# Tuning a minibinder against Streptococcus mutans SMU_72

The target was the UPF0237 protein SMU_72 from Streptococcus mutans serotype c.

Target sequence: MKAIITVVGKDRTGIVAGVSTKIAELGLNIDDITQTVLDEYFTMMAVVSSQESQDFAQLRKEFEAFGETLNVKINIQSSAIFDAMHNL

Starting minibinder: SNNFPGTPEENFAYQLALLRALIDAFYRKLKEAGGDRERKERIVEQAVDAIEAAADAGSDLEAFDRVLRRFEALN

Predicted complex (target, then binder):
């Protein structure tokens, strides 16, 4: 399984640490991570993977709820590699 | 299914490039807004909506490209 996580919102202490910890708690590996801050706004893009089967609908719910605790929007989307393997 | 003729890896690279372009456009718009906080808040909402629409497009990279272009054109 391979996916892309995107974080957008107001910058605050602990976003990268919190999101990275949540990714690990959900059994995902971080393959690549990029972050940028401009003024008071933060973005992060992370490529994540797992050798185990994952429920995308559940992961989306988990990240949405976690994002609310940080006042950021967290989105997860499948990669083209994962979609090709599942004939999407 | 996949609407690009590339390999899954090439299509994934393009998917990442499109998302990077969306992030870059977001920052360009924020910079252009300067001190206009209401415009910046609107730009953030538009970017969030665009990212969600891009995720809904999945591996349909033509749909993602249209989402990016629509976001770029918003005021």

All structures were computer models, and the effects on binding were predicted from them, not measured.

## 1. N11R + R20Q

The starting minibinder served as the first parent sequence. In its first helix, Asn11 grazed target Ala80, and Arg20 just reached target Thr34 and Met45.

Together the changes were expected to leave affinity unchanged, and neither was kept. Arg11 brushed target Ala80 and Ala84, while Gln20 stayed at the edge of Met45. Both positions were probably too peripheral for their charge to matter much.

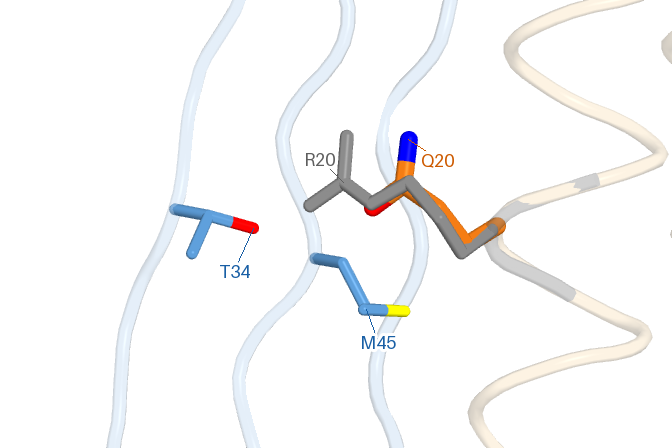
R20Q near target Thr34 and Met45, with the old side chain in gray, the new one in orange and target residues in blue. Only one of the repeated predictions is pictured each time, with dashes for its possible hydrogen bonds; the text counts only contacts that most of the models share.

## 2. S1W + V48Y

The binder's Ser1 had no lasting target contact, whereas Val48, in the second helix, rested on target Val8 and Lys73.

This variant was expected to reduce affinity and was dropped. Trp1 found no steady partner either. Tyr48 kept valine's contacts and added target Gly9, while binder Ser59 lost a backbone hydrogen bond to target Asp83. The tyrosine may have been too bulky, although it was not tested alone.

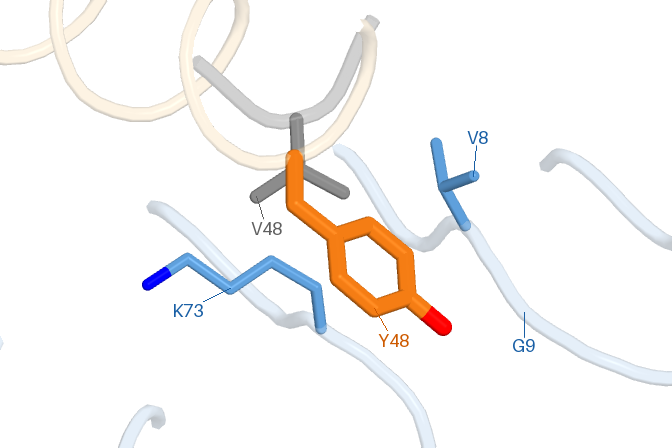
V48Y beside target Val8, Gly9 and Lys73.

## 3. V44L

Val44, in the binder's second helix, lay against target Tyr41.

Leucine was expected to enhance affinity, so V44L entered the parent sequence. Leu44 met the same tyrosine, and binder Ile51 gained a backbone hydrogen bond to target Asn75. Leucine reaches farther than valine and favors helices more, so it may have improved the fit or steadied the helix.

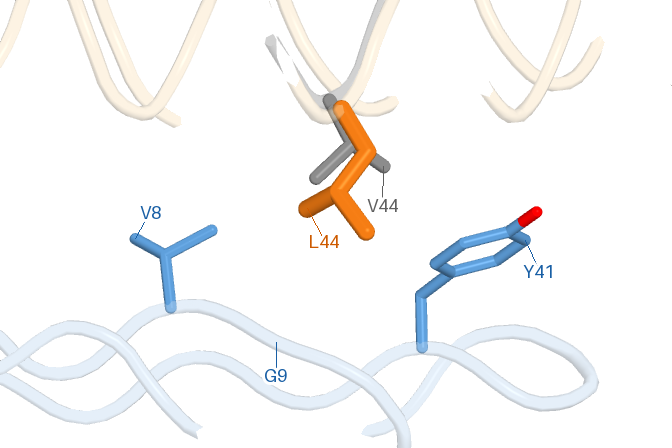
V44L with target Val8, Gly9 and Tyr41.

## 4. F12V + Y27L + K40E

In the binder's first helix, Phe12 nestled among target Lys2, Ile4, Val47, Ser79 and Ile81. Binder Tyr27 covered target Thr36, Leu38 and Thr43 and hydrogen-bonded to both threonines. From the second helix, Lys40 formed a salt bridge with target Asp39 and leaned on Tyr41.

A large reduction in affinity was expected, and the parent sequence stood. Val12 reached only target Ile81, and Leu27 lost both the hydrogen bonds and the contact with target Thr43. The binder's new Glu40 hydrogen-bonded to target Tyr41 but gave up the salt bridge and approached the target's own Glu40. Reduced hydrophobic burial and charge repulsion could both have contributed.

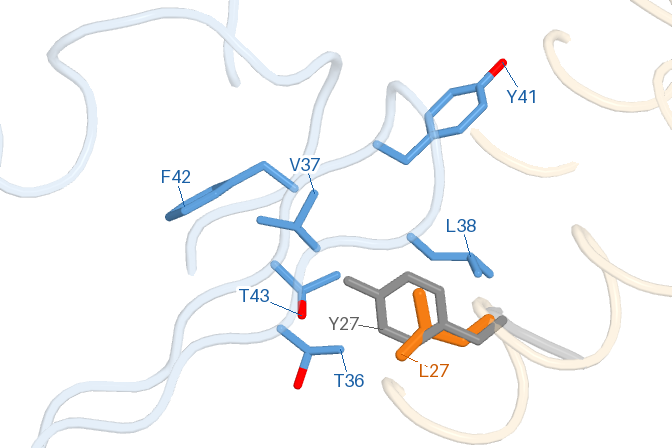
Y27L with target Thr36, Leu38, Tyr41, Thr43 and their neighbors.

## 5. P8V

Early in the binder's first helix, Pro8 touched Ala84 on a target helix.

Valine was expected to make little difference to affinity and was not adopted. It settled against target Ile81, which binder Phe12 no longer touched. One small nonpolar contact seems to have been traded for another.

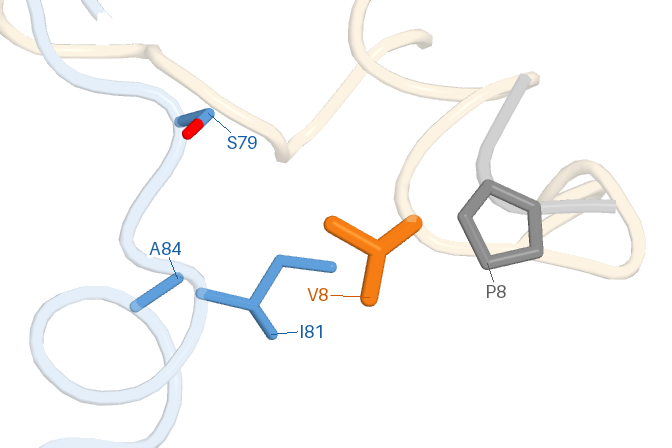
P8V near target Ser79, Ile81 and Ala84.

## 6. Q15T + L19Q + S59R

Gln15, in the binder's first helix, contacted target Ile4 and Ser79 and hydrogen-bonded to the backbone of Ser78 and Ala80. One turn along, Leu19 lay on target Met45. In a binder loop, Ser59 touched target Ala80 and Asp83, hydrogen-bonding to the latter.

The combination was expected to reduce affinity and was discarded. Thr15 now touched only target Phe82, Gln19 hydrogen-bonded to target Thr6 and Gln77 instead of resting on Met45, and Arg59 met target Ile81. Binder Phe12 also lost target Ser79 and Ile81. The target's C-terminal segment apparently sat differently, and the new polar bonds may not have made up for lost packing. No single change could be blamed.

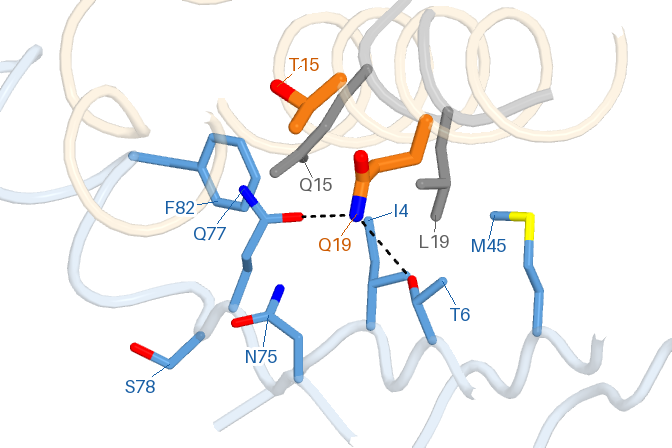
Q15T and L19Q with target residues including Ile4, Thr6, Met45, Gln77 and Phe82.

## 7. Y27F

Binder Tyr27 laid its ring across target Thr36, Leu38 and Thr43, with hydrogen bonds to the backbone of both threonines and the side chain of Thr43.

Removing its hydroxyl was expected to preserve affinity without improving it, so tyrosine stayed. Phe27 lost the hydrogen bonds but covered the same residues, suggesting that the ring mattered more. An interfacial hydrogen bond often yields little net gain because its partners must first give up water.

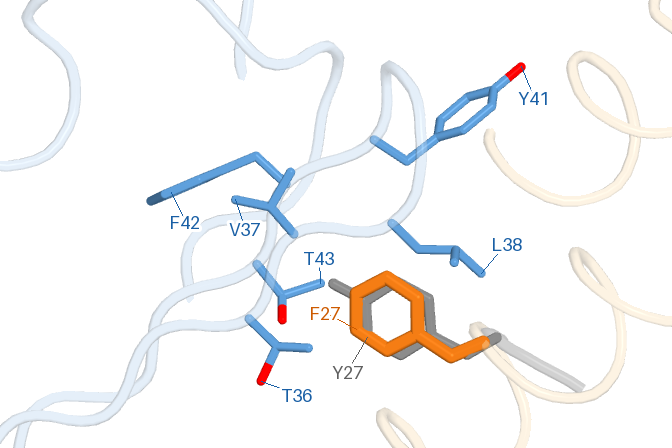
Y27F against the target strands carrying Thr36, Leu38 and Thr43.

## 8. F12Q + K40M

Binder Phe12 occupied the largely nonpolar patch around target Ile4, Val47 and Ile81, while binder Lys40 paired with target Asp39 and touched Tyr41.

These changes were expected to reduce affinity sharply, and neither went forward. Gln12 hydrogen-bonded to target Ser79 and still touched Ile81, but withdrew from Lys2, Ile4 and Val47. Met40 retained target Tyr41 without the salt bridge. A polar amide probably suited the patch poorly. As in variant 4, however, positions 12 and 40 changed together, so their effects could not be separated.

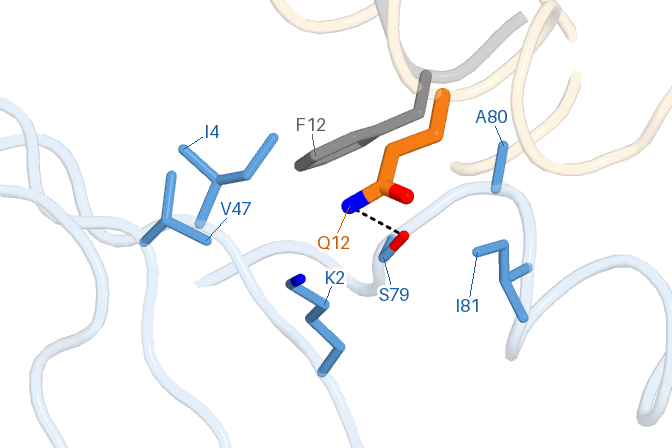
F12Q among target Lys2, Ile4, Val47, Ser79, Ala80 and Ile81.

## 9. R20Q + K31R + I51F

In the binder's first helix, Arg20 skimmed target Thr34 and Met45, and Lys31 rested on target Leu38. Ile51, in the second helix, contacted target Thr6, Val8 and Asn75, with a backbone hydrogen bond to the last.

Enhanced affinity was expected, and all three changes joined the parent sequence. Gln20 and Arg31 made only glancing contacts, while Phe51 lay on target Thr6 and Val8 and let go of Asn75. Elsewhere, binder Pro8 gained target Ala80 and Ile81. Replacing the β-branched isoleucine may have helped the helix sit against the target strand, but the contacts offered no clear explanation and none of the changes was isolated.

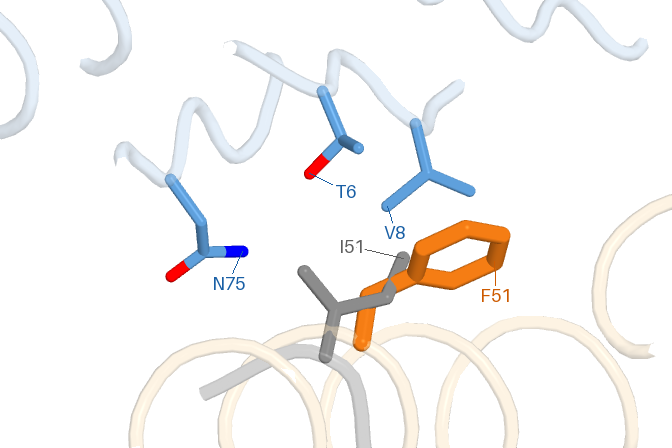
I51F facing target Thr6, Val8 and Asn75.

## 10. L16I + F64I

Leu16, in the binder's first helix, touched target Ile4 and Val47. Phe64, in the third, only just reached target Gln77.

The pair was expected to enhance affinity slightly and was carried forward. Ile16 kept target Ile4 and exchanged Val47 for Met45, while Ile64 remained marginal. Binder Gln15 regained its contacts with target Ser79 and Ala80. A subtle repacking of the first helix could explain the gain, though position 64 may have contributed indirectly.

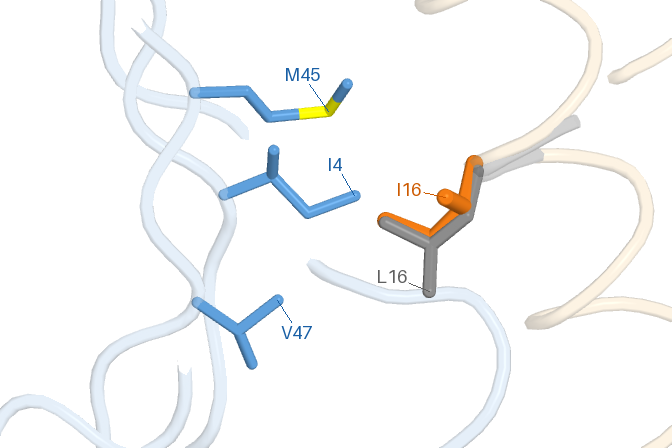
L16I with target Ile4, Met45 and Val47.

## 11. F4L + S59P

Both changes fell in binder loops. Phe4 had no consistent target partner, and Ser59 sat against target Ala80 and hydrogen-bonded to Asp83.

No appreciable shift in affinity was expected, leaving the parent sequence as it was. Leu4 reached target Ala84, and Pro59 touched target Ser79, Ala80 and Asp83 without the hydrogen bond. That bond was perhaps worth little, or the added packing offset its loss.

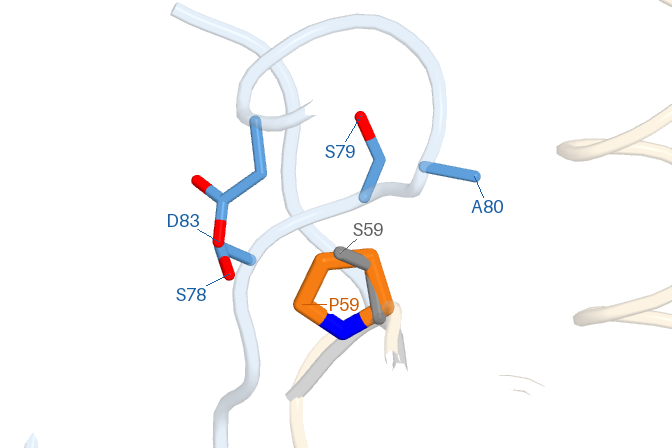
S59P beside target Ser78, Ser79, Ala80 and Asp83.

## 12. L19Y

Midway along the binder's first helix, Leu19 spanned target Ile4 and Met45.

Tyrosine was expected to give about the same affinity, and leucine was retained. Tyr19 preserved those contacts, extended to target Thr6 and hydrogen-bonded to Gln77. Meanwhile, the backbones of binder Ala54 and Gly58 lost their bonds to that glutamine, so gains and losses may have canceled.

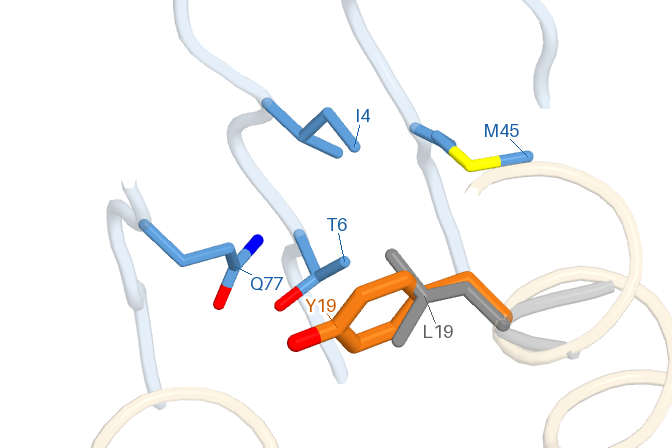
L19Y among target Ile4, Thr6, Met45 and Gln77.

## 13. N11Q + D24N

On the binder's first helix, Asn11 lightly touched target Ala80, and Asp24 had no stable contact with the target.

Affinity was expected to hold steady, and the variant was set aside. Gln11 still only brushed target Ala80, and Asn24 remained unengaged. Contacts shifted elsewhere, but these conservative changes probably lay too far from the core to matter.

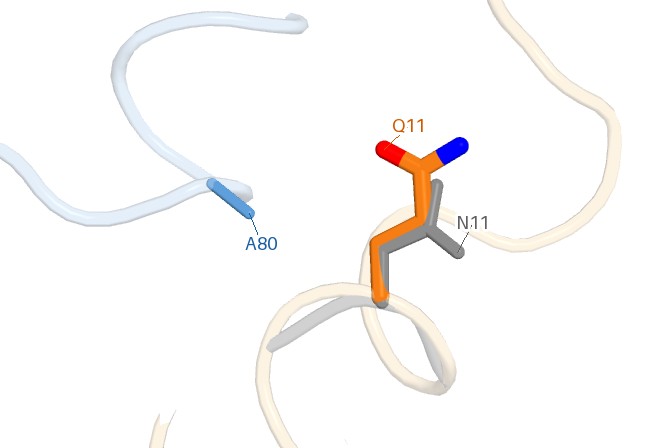
N11Q next to target Ala80.

## 14. F12M + F51L + S59P

Binder Phe12 filled the site formed by target Lys2, Ile4, Val47, Ser79 and Ile81. Binder Phe51 covered target Thr6 and Val8, and the loop residue Ser59 met target Ala80 and Asp83.

The variant was expected to roughly match the parent sequence in affinity and did not replace it. Met12 held on to target Lys2, Val47 and Ser79, Leu51 kept phenylalanine's partners, and Pro59 touched only target Ala80. Unlike valine or glutamine, methionine is both long and nonpolar, which may have let it stand in for the ring at position 12.

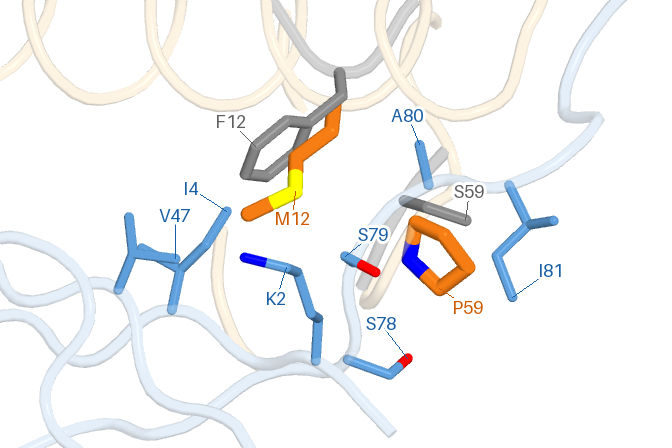
F12M and S59P with target Lys2, Ile4, Val47 and Ser78 through Ile81.

## 15. Q15M

Binder Gln15 lay along target Ile4 and Ser79, its amide bonded to the target backbone at Ser78 and Ala80.

Methionine was expected neither to enhance nor to reduce affinity, so glutamine remained. Met15 lost the hydrogen bonds but kept target Ile4 and Ser79 and added Gln77. Considered alongside the shorter threonine of variant 6, this hinted that reach mattered more than polarity.

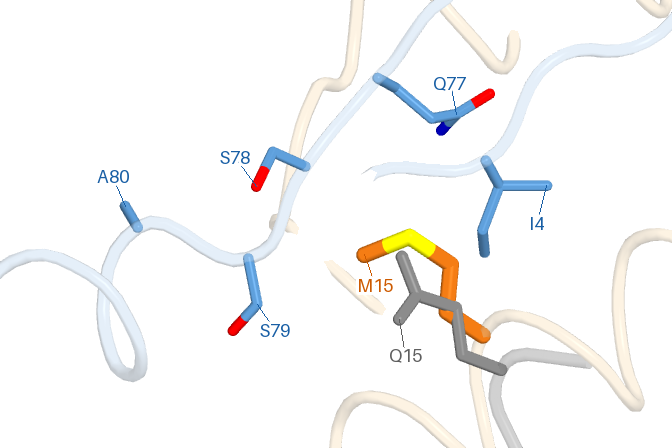
Q15M near target Ile4 and Gln77 through Ala80.

## 16. F51L

Phe51, in the binder's second helix, sat over target Thr6 and Val8.

On its own, leucine was expected to leave affinity essentially level, and it was not kept. Leu51 touched the same target residues. Aromaticity therefore seemed unnecessary here, a reason not to credit the gain in variant 9 to the ring itself.

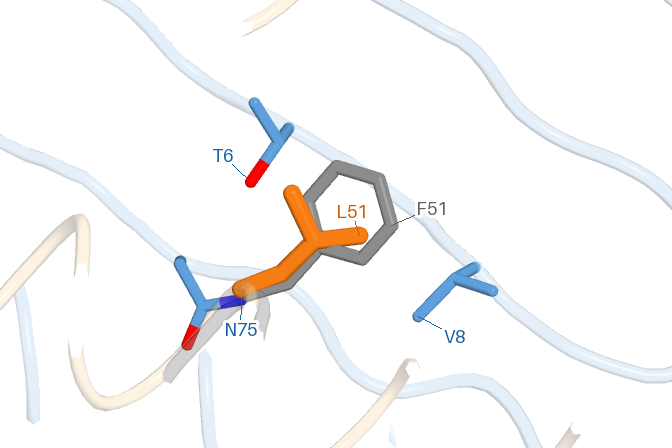
F51L with target Thr6, Val8 and Asn75.

## The resulting design

Variant 10 was the best overall, carrying L16I + R20Q + K31R + V44L + I51F + F64I. Together these changes were expected to enhance affinity greatly over the starting minibinder, and the interface was modeled with confidence.

Final sequence: SNNFPGTPEENFAYQIALLQALIDAFYRKLREAGGDRERKERILEQAVDAFEAAADAGSDLEAIDRVLRRFEALN

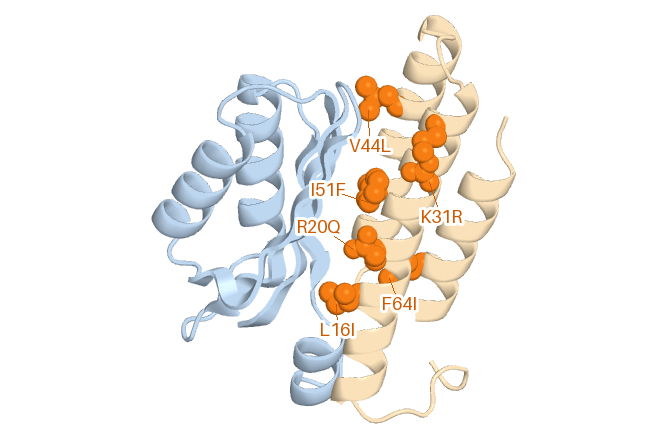
The final complex, with the target in pale blue, the binder in pale orange and side chains that differ from the start as orange spheres.

## What the target favored

The predictions favored a binder whose first two helices laid nonpolar side chains across the target's strands. Binder position 12 suited a large hydrophobic residue, phenylalanine or methionine, near target Val47. Binder Ile16 and Leu19 covered target Ile4 and Met45, with tyrosine also accepted at 19. At binder position 27, either tyrosine or phenylalanine served against target Thr36, Leu38 and Thr43.

On the second helix, leucine at 44, against target Tyr41, was the only change predicted to enhance affinity by itself. The favored designs also had valine at 48, phenylalanine or leucine at 51 over target Thr6 and Val8, and lysine at 40 opposite target Asp39. Side-chain hydrogen bonds from binder positions 15, 27 and 59 each appeared dispensable when packing was preserved.

The predictions argued against a small or polar residue at binder position 12, loss of the positive charge at 40 and a bulky ring at 48. Leucine at 27, threonine at 15, glutamine at 19 and arginine at 59 were also suspect. Each of these warnings came from combined changes, so the individual penalties remained uncertain.